The binder covers a mostly helical patch on shikimate kinase from the FCB group of bacteria. Two target helices lie side by side here, offering a tyrosine and several aliphatic side chains, with charged and polar residues around the rim. Every structure and binding outcome described below comes from computation, and none has been measured.

Target sequence: MAKNTIALAGAPCSGKTSVGRILSLYLNAKFIDTDLLIERKTGHTVPWIFRHQGEIAFRKIETEILSDIFGKTSVTTVVALGGGTLLNMDNLILVKENALLFTLAASVNTLVARDCGNRPLASDSHAFRQLMRQRKQHYLSLGNPIDTDNRSAEQVASAIMTAVLPLLSR

Starting minibinder, 70 residues: DEKLELLKAALKNILERVAQAKDPKDIKEYSRIAKFLARELKAYDKKAFKKFKKKNKKLFKALKKKAKKQ

The predicted pose of the binder on its target:
């Protein structure tokens, strides 16, 4: 099989980092969280980059990071993507060409309940719900959905490991 | 059986991490994951699980010892 990278997409709080890290342990694979890598390389948080440089500049940084990841890896790698990474067409093409892509699916109520970081304001929760409604069709369009509702990260990672089998036999 | 081989490999990888781990947080997490995978393998193929456990006695002994300390 030519592809040795598994990419995880999905909404914020869908469990991409937790599931991805456990999956990398199952597979004895390298684990990369693209938002953390961006922050390490730029010296700025993701929200800072959005606020000061804008979304277009941020998506170009993502493209550069993804190109670097895919150009250098010769070992099995699990990549957790940002929640909006694949809204950019260049990123979508790059990931689809270089990785086995899975999309973590969760209901909006589950995403809101998962306190995946501190939620500082009620208006942020309302804005988050509106953003998830706006992105619903995007995540549905990505394919290879893995349901995370009422499942542990271990169970979700096991489901992904099992789902890879049909893709390897093409 | 490709799924059987995947489950065996994943469990072995985690068991080796349990045996090597020194940080208590890592020991707790890896032990939880190892126990989960052992249950999955046993449920999938009990005979294969018994053979795997017999073949990997040292790793299961390490799991039991590390889990007891936590």
């Amino acid at each position: 099989m030519a592809k040795n990278t598994i990419a995880l997409a999905g909404a914020p709080c869908s469990g991409k980092t937790s599931v991805g890290r456990i999956l990398s342990l199952y597979l004895n694979a390298k684990f990369i969280d693209t938002d953390l890598l961006i922050e390490r390389k730029t010296g700025h948080t993701v929200p800072w980059i959005f606020r000061h440089q804008g979304e277009i500049a941020f998506r170009k940084i993502e493209t550069e990071i993804l190109s670097d990841i895919f150009g250098k890896t010769s070992v099995t790698t699990v990549v957790a993507l940002g929640g909006g990474t694949l809204l950019n067409m260049d990123n979508l093409i790059l990931v689809k060409e270089n990785a086995l892509l899975f999309t973590l699916a969760a209901s909006v109520n589950t995403l809101v309940a998962r306190d995946c970081g501190n939620r500082p304001l009620a208006s942020d929760s309302h804005a988050f719900r509106q953003l998830m409604r706006q992105r619903k069709q995007h995540y549905l369009s990505l394919g290879n959905p893995i349901d995370t509702d009422n499942r542990s990260a271990e169970q979700v990672a096991s489901a992904i490991m099992t789902a890879v089998l049909p893709l390897l036999s093409r | 059986d490709e799924k059987l081989e995947l489950l065996k490999a994943a469990l072995k990888n985690i068991l080796e991490r349990v045996a090597q781990a020194k940080d208590p947080k890592d020991i707790k997490e890896y032990s939880r994951i190892a126990k989960f995978l052992a249950r999955e393998l046993k449920a999938y193929d009990k005979k294969a699980f018994k053979k795997f456990k017999k073949k990997n006695k040292k790793l299961f002994k390490a799991l039991k010892k590390k889990a007891k300390k936590q």

The binder's first helix lays Leu6, Ala10, Ile14 and Arg17 along the target's Leu165, Met161, Tyr26 and Leu25. Its second helix sets Ile33 and Leu37 against target Tyr26 and forms salt bridges at the rim. Mutations always refer to the binder, and each variant is built on and compared with the baseline, the best design so far.

What does A10P + R17H do? The variant ranks far lower. Binder Pro10 still meets target Tyr26 and Met161, and His17 still meets target Leu25, but binder Glu2 leaves target Leu165 and Glu40 loses its hydrogen bond to target Ser158. Proline cannot donate a backbone hydrogen bond, so it may distort the first helix.

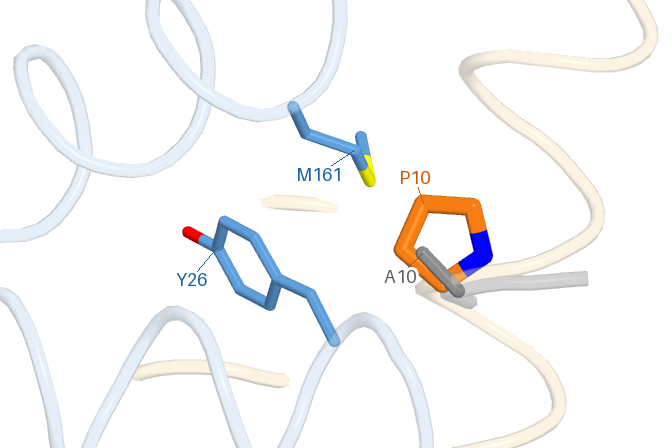
A10P beside target Tyr26 and Met161, with the old side chain gray, the new one orange and target residues blue. These views use one predicted model apiece and draw its polar contacts as dashes; the text counts only contacts that most of the models share.

How does E2M + L6V + N13D fare? Predicted affinity decreases. Binder Met2 and Val6 keep their predecessors' partners. Binder Asn13, however, hydrogen-bonds to the backbone of target Tyr26 and rests against target Asn28, whereas Asp13 only grazes target Leu25. Aspartate lacks the amide's hydrogen-bond donor, which could explain that loss, though the shorter valine may also contribute.

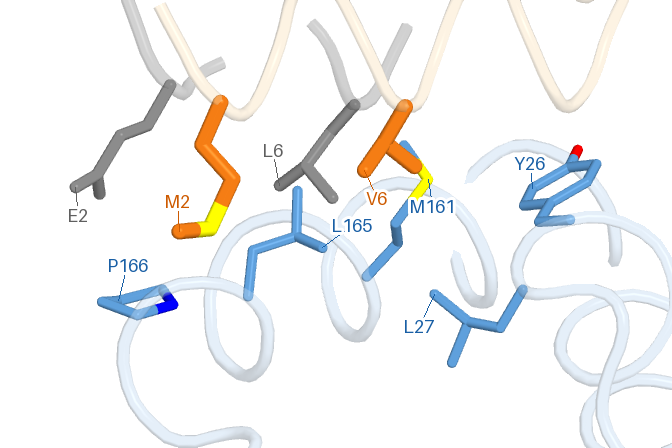
L6V and E2M near target Met161, Leu165 and Pro166.

What happens with E2R + A10P? The modelled interaction gets much weaker. Binder Arg2 merely brushes target Leu165 and Pro166, where glutamate lay against Leu165. Pro10 keeps alanine's contacts, yet the bond from binder Glu40 to target Ser158 disappears again. Two large declines sharing this proline point toward helix strain.

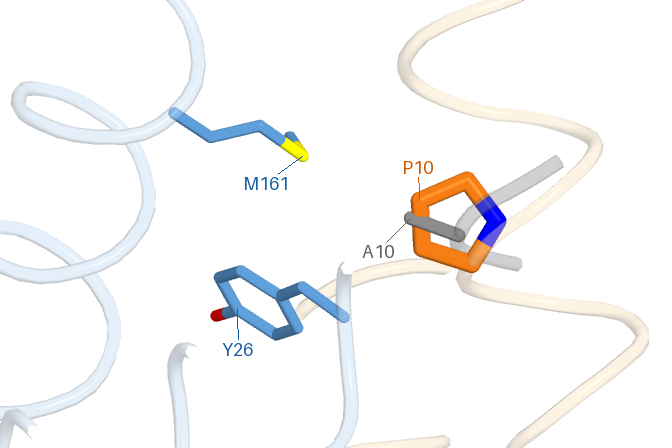
A10P next to target Tyr26 and Met161.

Where does E2L + E29Q rank? It ranks lower. Binder Leu2, although hydrophobic, makes less contact with target Leu165 than glutamate does. At binder position 29, the salt bridge to target Arg21 becomes a neutral hydrogen bond, and giving up that charge attraction is a plausible cost.

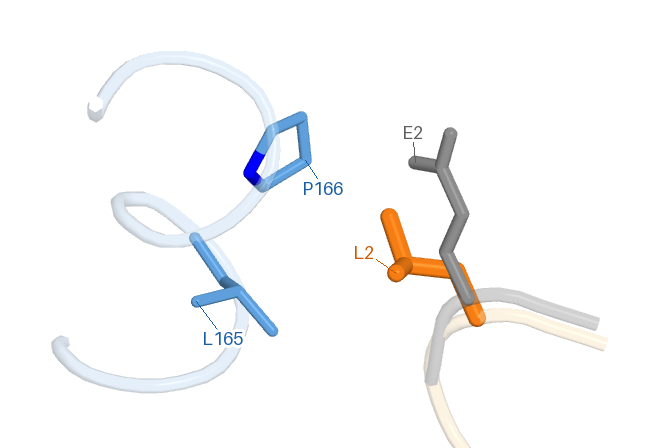
E2L near target Leu165 and Pro166.

What comes of L6W + A10M + F36E? The combination is computed to be highly unfavorable, and no reliable binding arrangement emerges. In the baseline, binder Leu6 and Ala10 share target Met161, so enlarging both may crowd it. Glutamate at binder position 36 also replaces a ring lying across target Glu154, Gln155 and Ser158, potentially bringing two negative charges together.

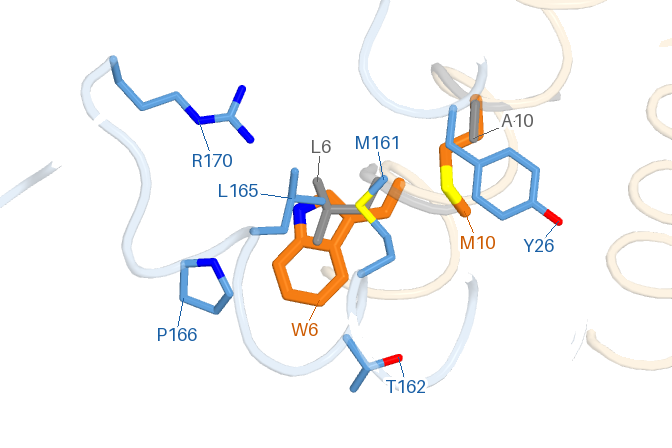
L6W and A10M with target Tyr26, Met161, Thr162 and Leu165.

What does K3R + I33A do? Predicted affinity increases, and this variant becomes the baseline. Binder Arg3 skims target Leu165, whereas lysine rested on target Thr162. Binder Ala33 gives up isoleucine's contact with target Ile22 but stays against target Tyr26 and gains a hydrogen bond to it through the binder backbone. Binder Ile14 now reaches that tyrosine too, and Arg32 adds side-chain contact with target Glu154. The smaller alanine may let the helices settle closer, although the two mutations are not tested separately.

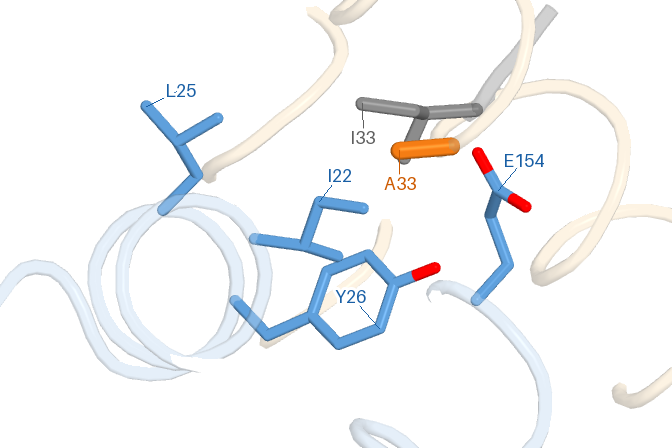
I33A among target Ile22, Leu25, Tyr26 and Glu154.

How does R3E + D26Y + R32K compare? It ranks much lower, and the binder docks differently. Binder Glu3 now pairs with target Arg21, while the binder's new Tyr26, replacing an aspartate with no steady contact, lands on target Thr162 and Leu165. Binder Lys32 retains none of arginine's hold on target Glu154. The new contacts appear to be a poor substitute for the original arrangement.

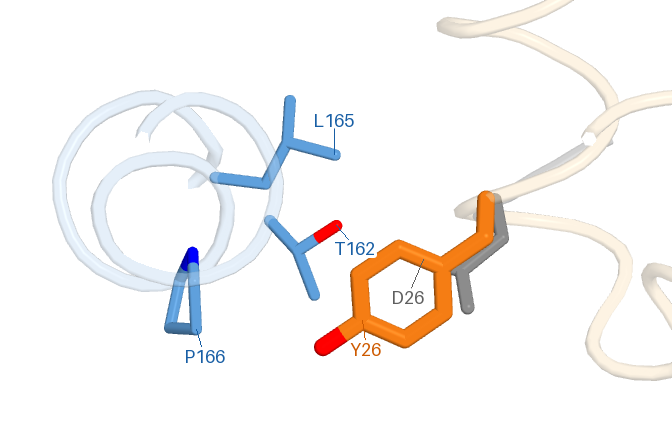
D26Y with target Thr162, Leu165 and Pro166, the old binder laid onto the new pose.

What is the effect of E2R + A62I? Predicted affinity is essentially unchanged, and the baseline stays. Binder position 2 only skirts target Leu165 with either charge, the arginine also brushing target Ser169. Position 62, in the binder's fourth helix, has no lasting target contact before or after. This tolerance of Arg2 adds to the suspicion that proline drives the decline in E2R + A10P.

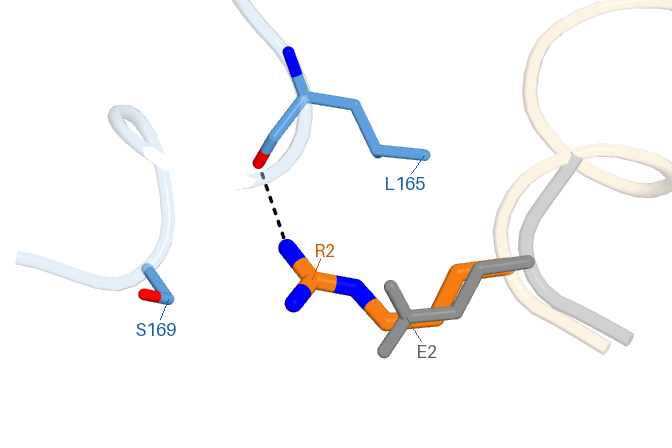
E2R near target Leu165 and Ser169.

What about E29Y + E40M? The modelled interaction gets far weaker, and the binder shifts. Binder Tyr29 trades the salt bridge with target Arg21 for contact with target Ile22 and Leu25, while Met40 trades the hydrogen bond with target Ser158 for contact with target Met161. Other contacts form, but binder Leu6 and Ala10 lose target partners. The replaced glutamates may help hold the helices in register.

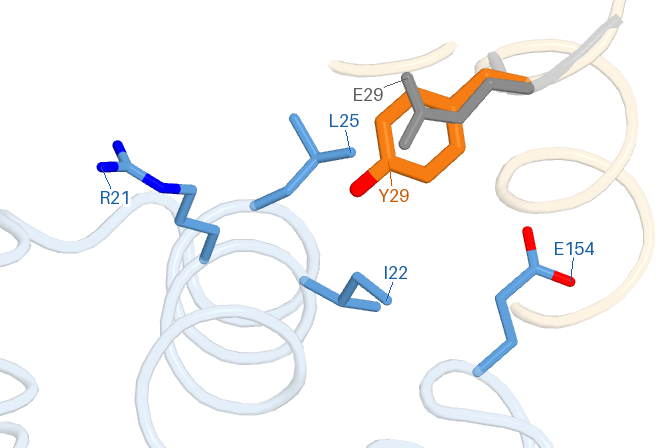
E29Y with target Arg21, Ile22 and Leu25, the old binder laid onto the new pose.

How does R3Q + E29R + A33G turn out? Predicted affinity decreases sharply. Binder Gln3 makes only glancing contact, now with target Thr162. Binder Arg29 puts a positive charge beside target Arg21, probably turning attraction into repulsion. Binder Gly33 keeps the backbone hydrogen bond to target Tyr26 but loses alanine's nonpolar contact, and glycine also tends to loosen helices.

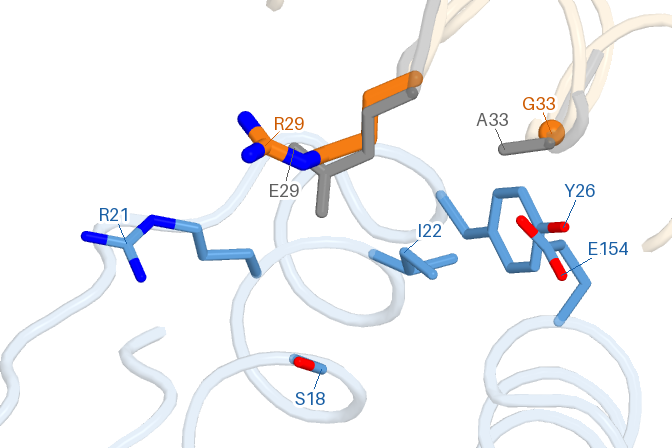
E29R and A33G near target Arg21, Ile22 and Tyr26.

What happens with L6V + D26Q + Y30E? These mutations are computed to be unfavorable. Binder Val6 still meets target Met161 and Leu165, Glu30 still meets target Leu25, and Gln26 stays clear of the target. Elsewhere, binder Arg17 gains hydrogen bonds to target Asn28 and the Leu25 backbone, but binder Ala10 and Asn13 lose their hold on target Tyr26, and Asn13 also leaves Asn28. A shorter side chain at position 6 may change how the first helix sits.

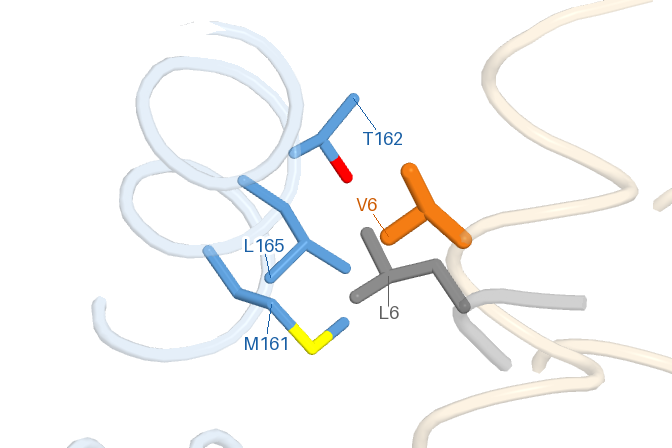
L6V beside target Met161, Thr162 and Leu165.

Where does F36L + E40D rank? It ranks far below the baseline. Binder Leu36 reaches target Glu154 and Gln155 but, unlike phenylalanine, misses Ser158, while Asp40 preserves the hydrogen bond to that serine. Binder Asn13 loses target Asn28, and Ala33 loses its backbone bond to target Tyr26. Shortening both side chains may leave the second helix less well supported.

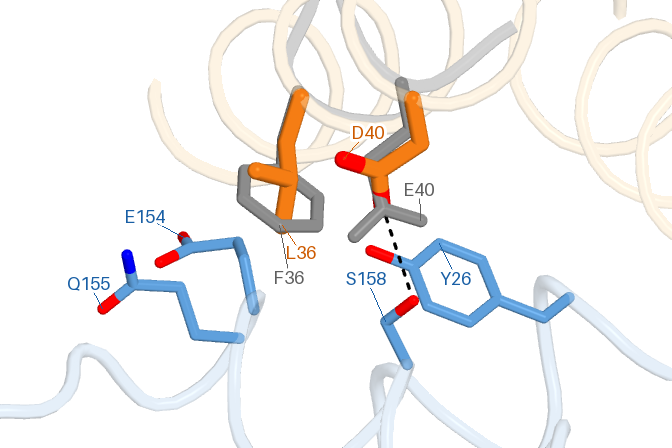
F36L and E40D near target Glu154, Gln155 and Ser158.

What comes of E29A + A33P? The modelled interaction gets markedly weaker. Binder Ala29 loses all steady contact, including the salt bridge to target Arg21. Binder Pro33 keeps alanine's interactions with target Tyr26 and adds target Ile22 and Glu154. The missing charge pair, proline's strain on the helix, or both seem to outweigh those additions.

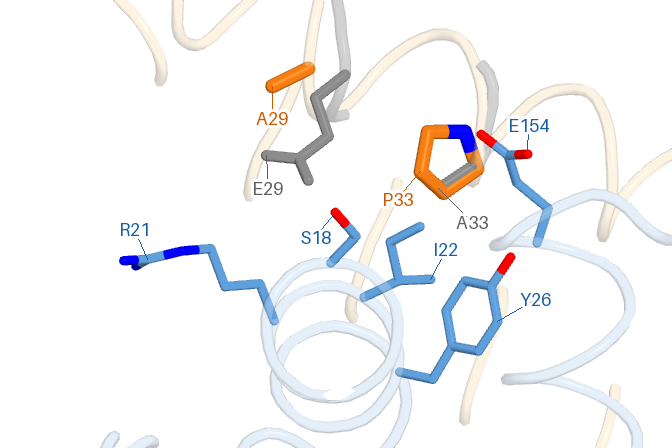
A33P and E29A near target Arg21, Ile22, Tyr26 and Glu154.

How does I14V + R17H + Y30R fare? It ranks higher and becomes the baseline. Binder Val14 keeps target Leu25 and Tyr26, Arg30 keeps Leu25, and His17 stays on Leu25 while adding a hydrogen bond to target Asn28. That bond may help, but binder Ala33 and Glu40 lose their hydrogen bonds and Ala33 eases away from target Tyr26, so the contacts only partly explain the result. The presence of His17 here suggests it is not the main liability in A10P + R17H.

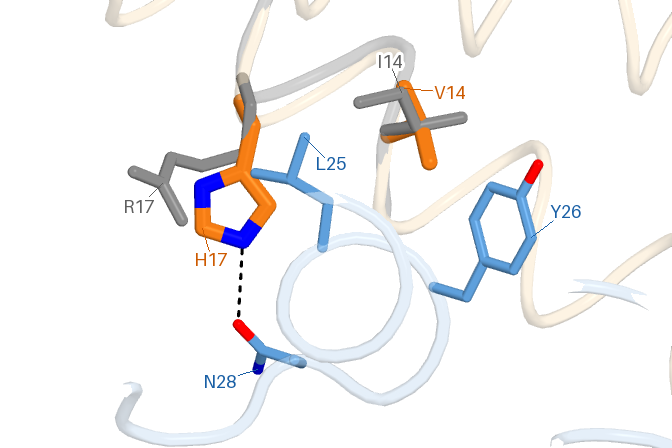
I14V and R17H beside target Leu25, Tyr26 and Asn28.

What does N13D + A33Y do? Predicted affinity decreases steeply, and the complex cannot be modelled with confidence. Baseline Ala33 sits just within reach of target Ile22, Tyr26 and Glu154, where a tyrosine ring may not fit. Aspartate also replaces the binder amide that bonds to the backbone of target Tyr26.

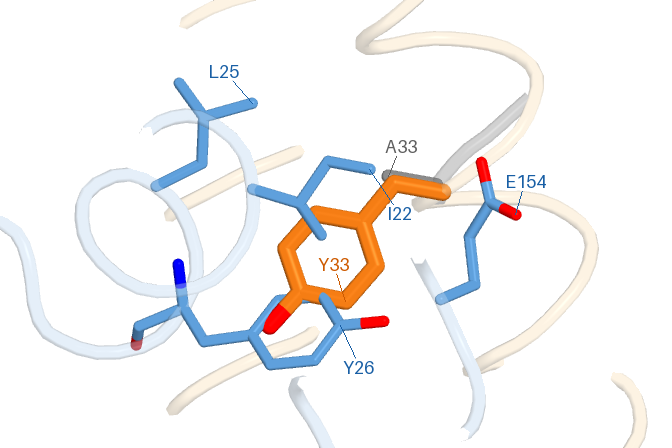
A33Y with target Ile22, Tyr26 and Glu154, the variant laid onto the earlier design's pose.

What is the effect of R32S + A33F + E40Q? The set is computed to be very unfavorable, with no dependable placement of the binder. Serine removes the charge that pairs binder Arg32 with target Glu154, and phenylalanine again brings bulk to position 33. Binder Glu40 has only marginal contact with target Ser158 in this baseline, making its replacement a less obvious cause.

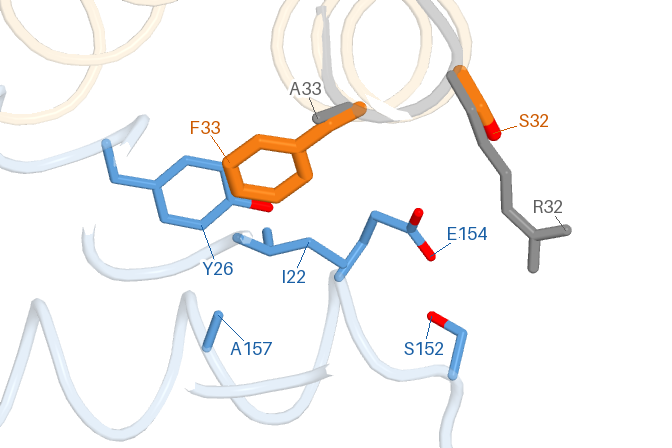
A33F and R32S with target Ile22, Tyr26 and Glu154, the variant laid onto the earlier design's pose.

How does H17G + F36L compare? It ranks much lower, and its binding position is uncertain. Glycine removes the binder side chain that links target Leu25 and Asn28, while leucine replaces the ring spanning target Glu154, Gln155 and Ser158. Trimming contacts on both helices may leave too little to anchor the binder.

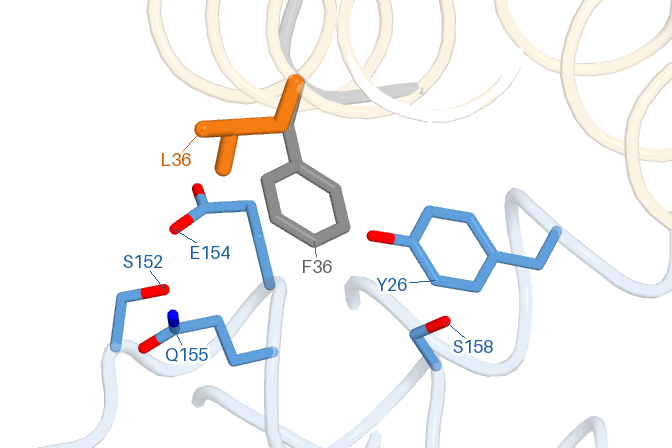
F36L with target Glu154, Gln155 and Ser158, the variant laid onto the earlier design's pose.

The best design overall carries K3R + I14V + R17H + Y30R + I33A. It ranks far higher than the starting binder, and its interface is predicted with confidence.

Final sequence: DERLELLKAALKNVLEHVAQAKDPKDIKERSRAAKFLARELKAYDKKAFKKFKKKNKKLFKALKKKAKKQ

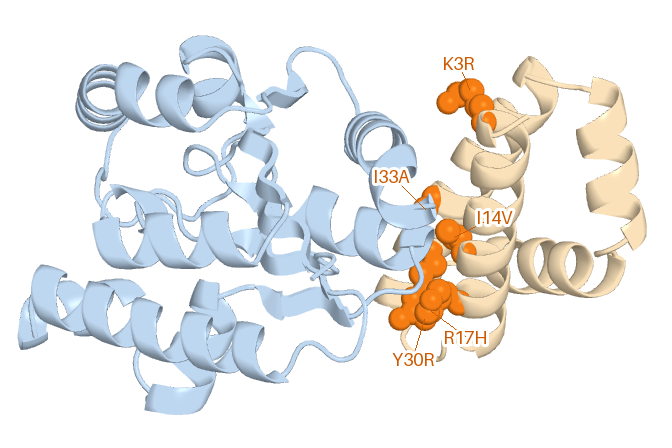
The final complex, with the target pale blue, the binder pale orange and side chains that differ from the start as orange spheres.

Since every variant combines mutations, preferences at single positions remain inferences. At the center, the predictions favor nonpolar binder side chains of modest size: Leu6 against target Met161 and Leu165, Ala10 against Tyr26 and Met161, Val14 against Leu25 and Tyr26, and Leu37 against Tyr26. Binder position 33 does best with alanine, and position 36 with a phenylalanine covering target Glu154, Gln155 and Ser158.

At the rim, they favor matched polar partners: binder Glu29 for target Arg21, Arg32 for target Glu154, Asn13 for the backbone of target Tyr26, and His17 for target Asn28. Binder His17 and Arg30 also flank target Leu25, while positions 2 and 62 appear more permissive.

The predictions argue against proline or glycine in the contacting helices, aromatic rings at binder position 33, aspartate at 13, shorter side chains at 6 or 36, and removing or reversing the charges that face target Arg21 and Glu154.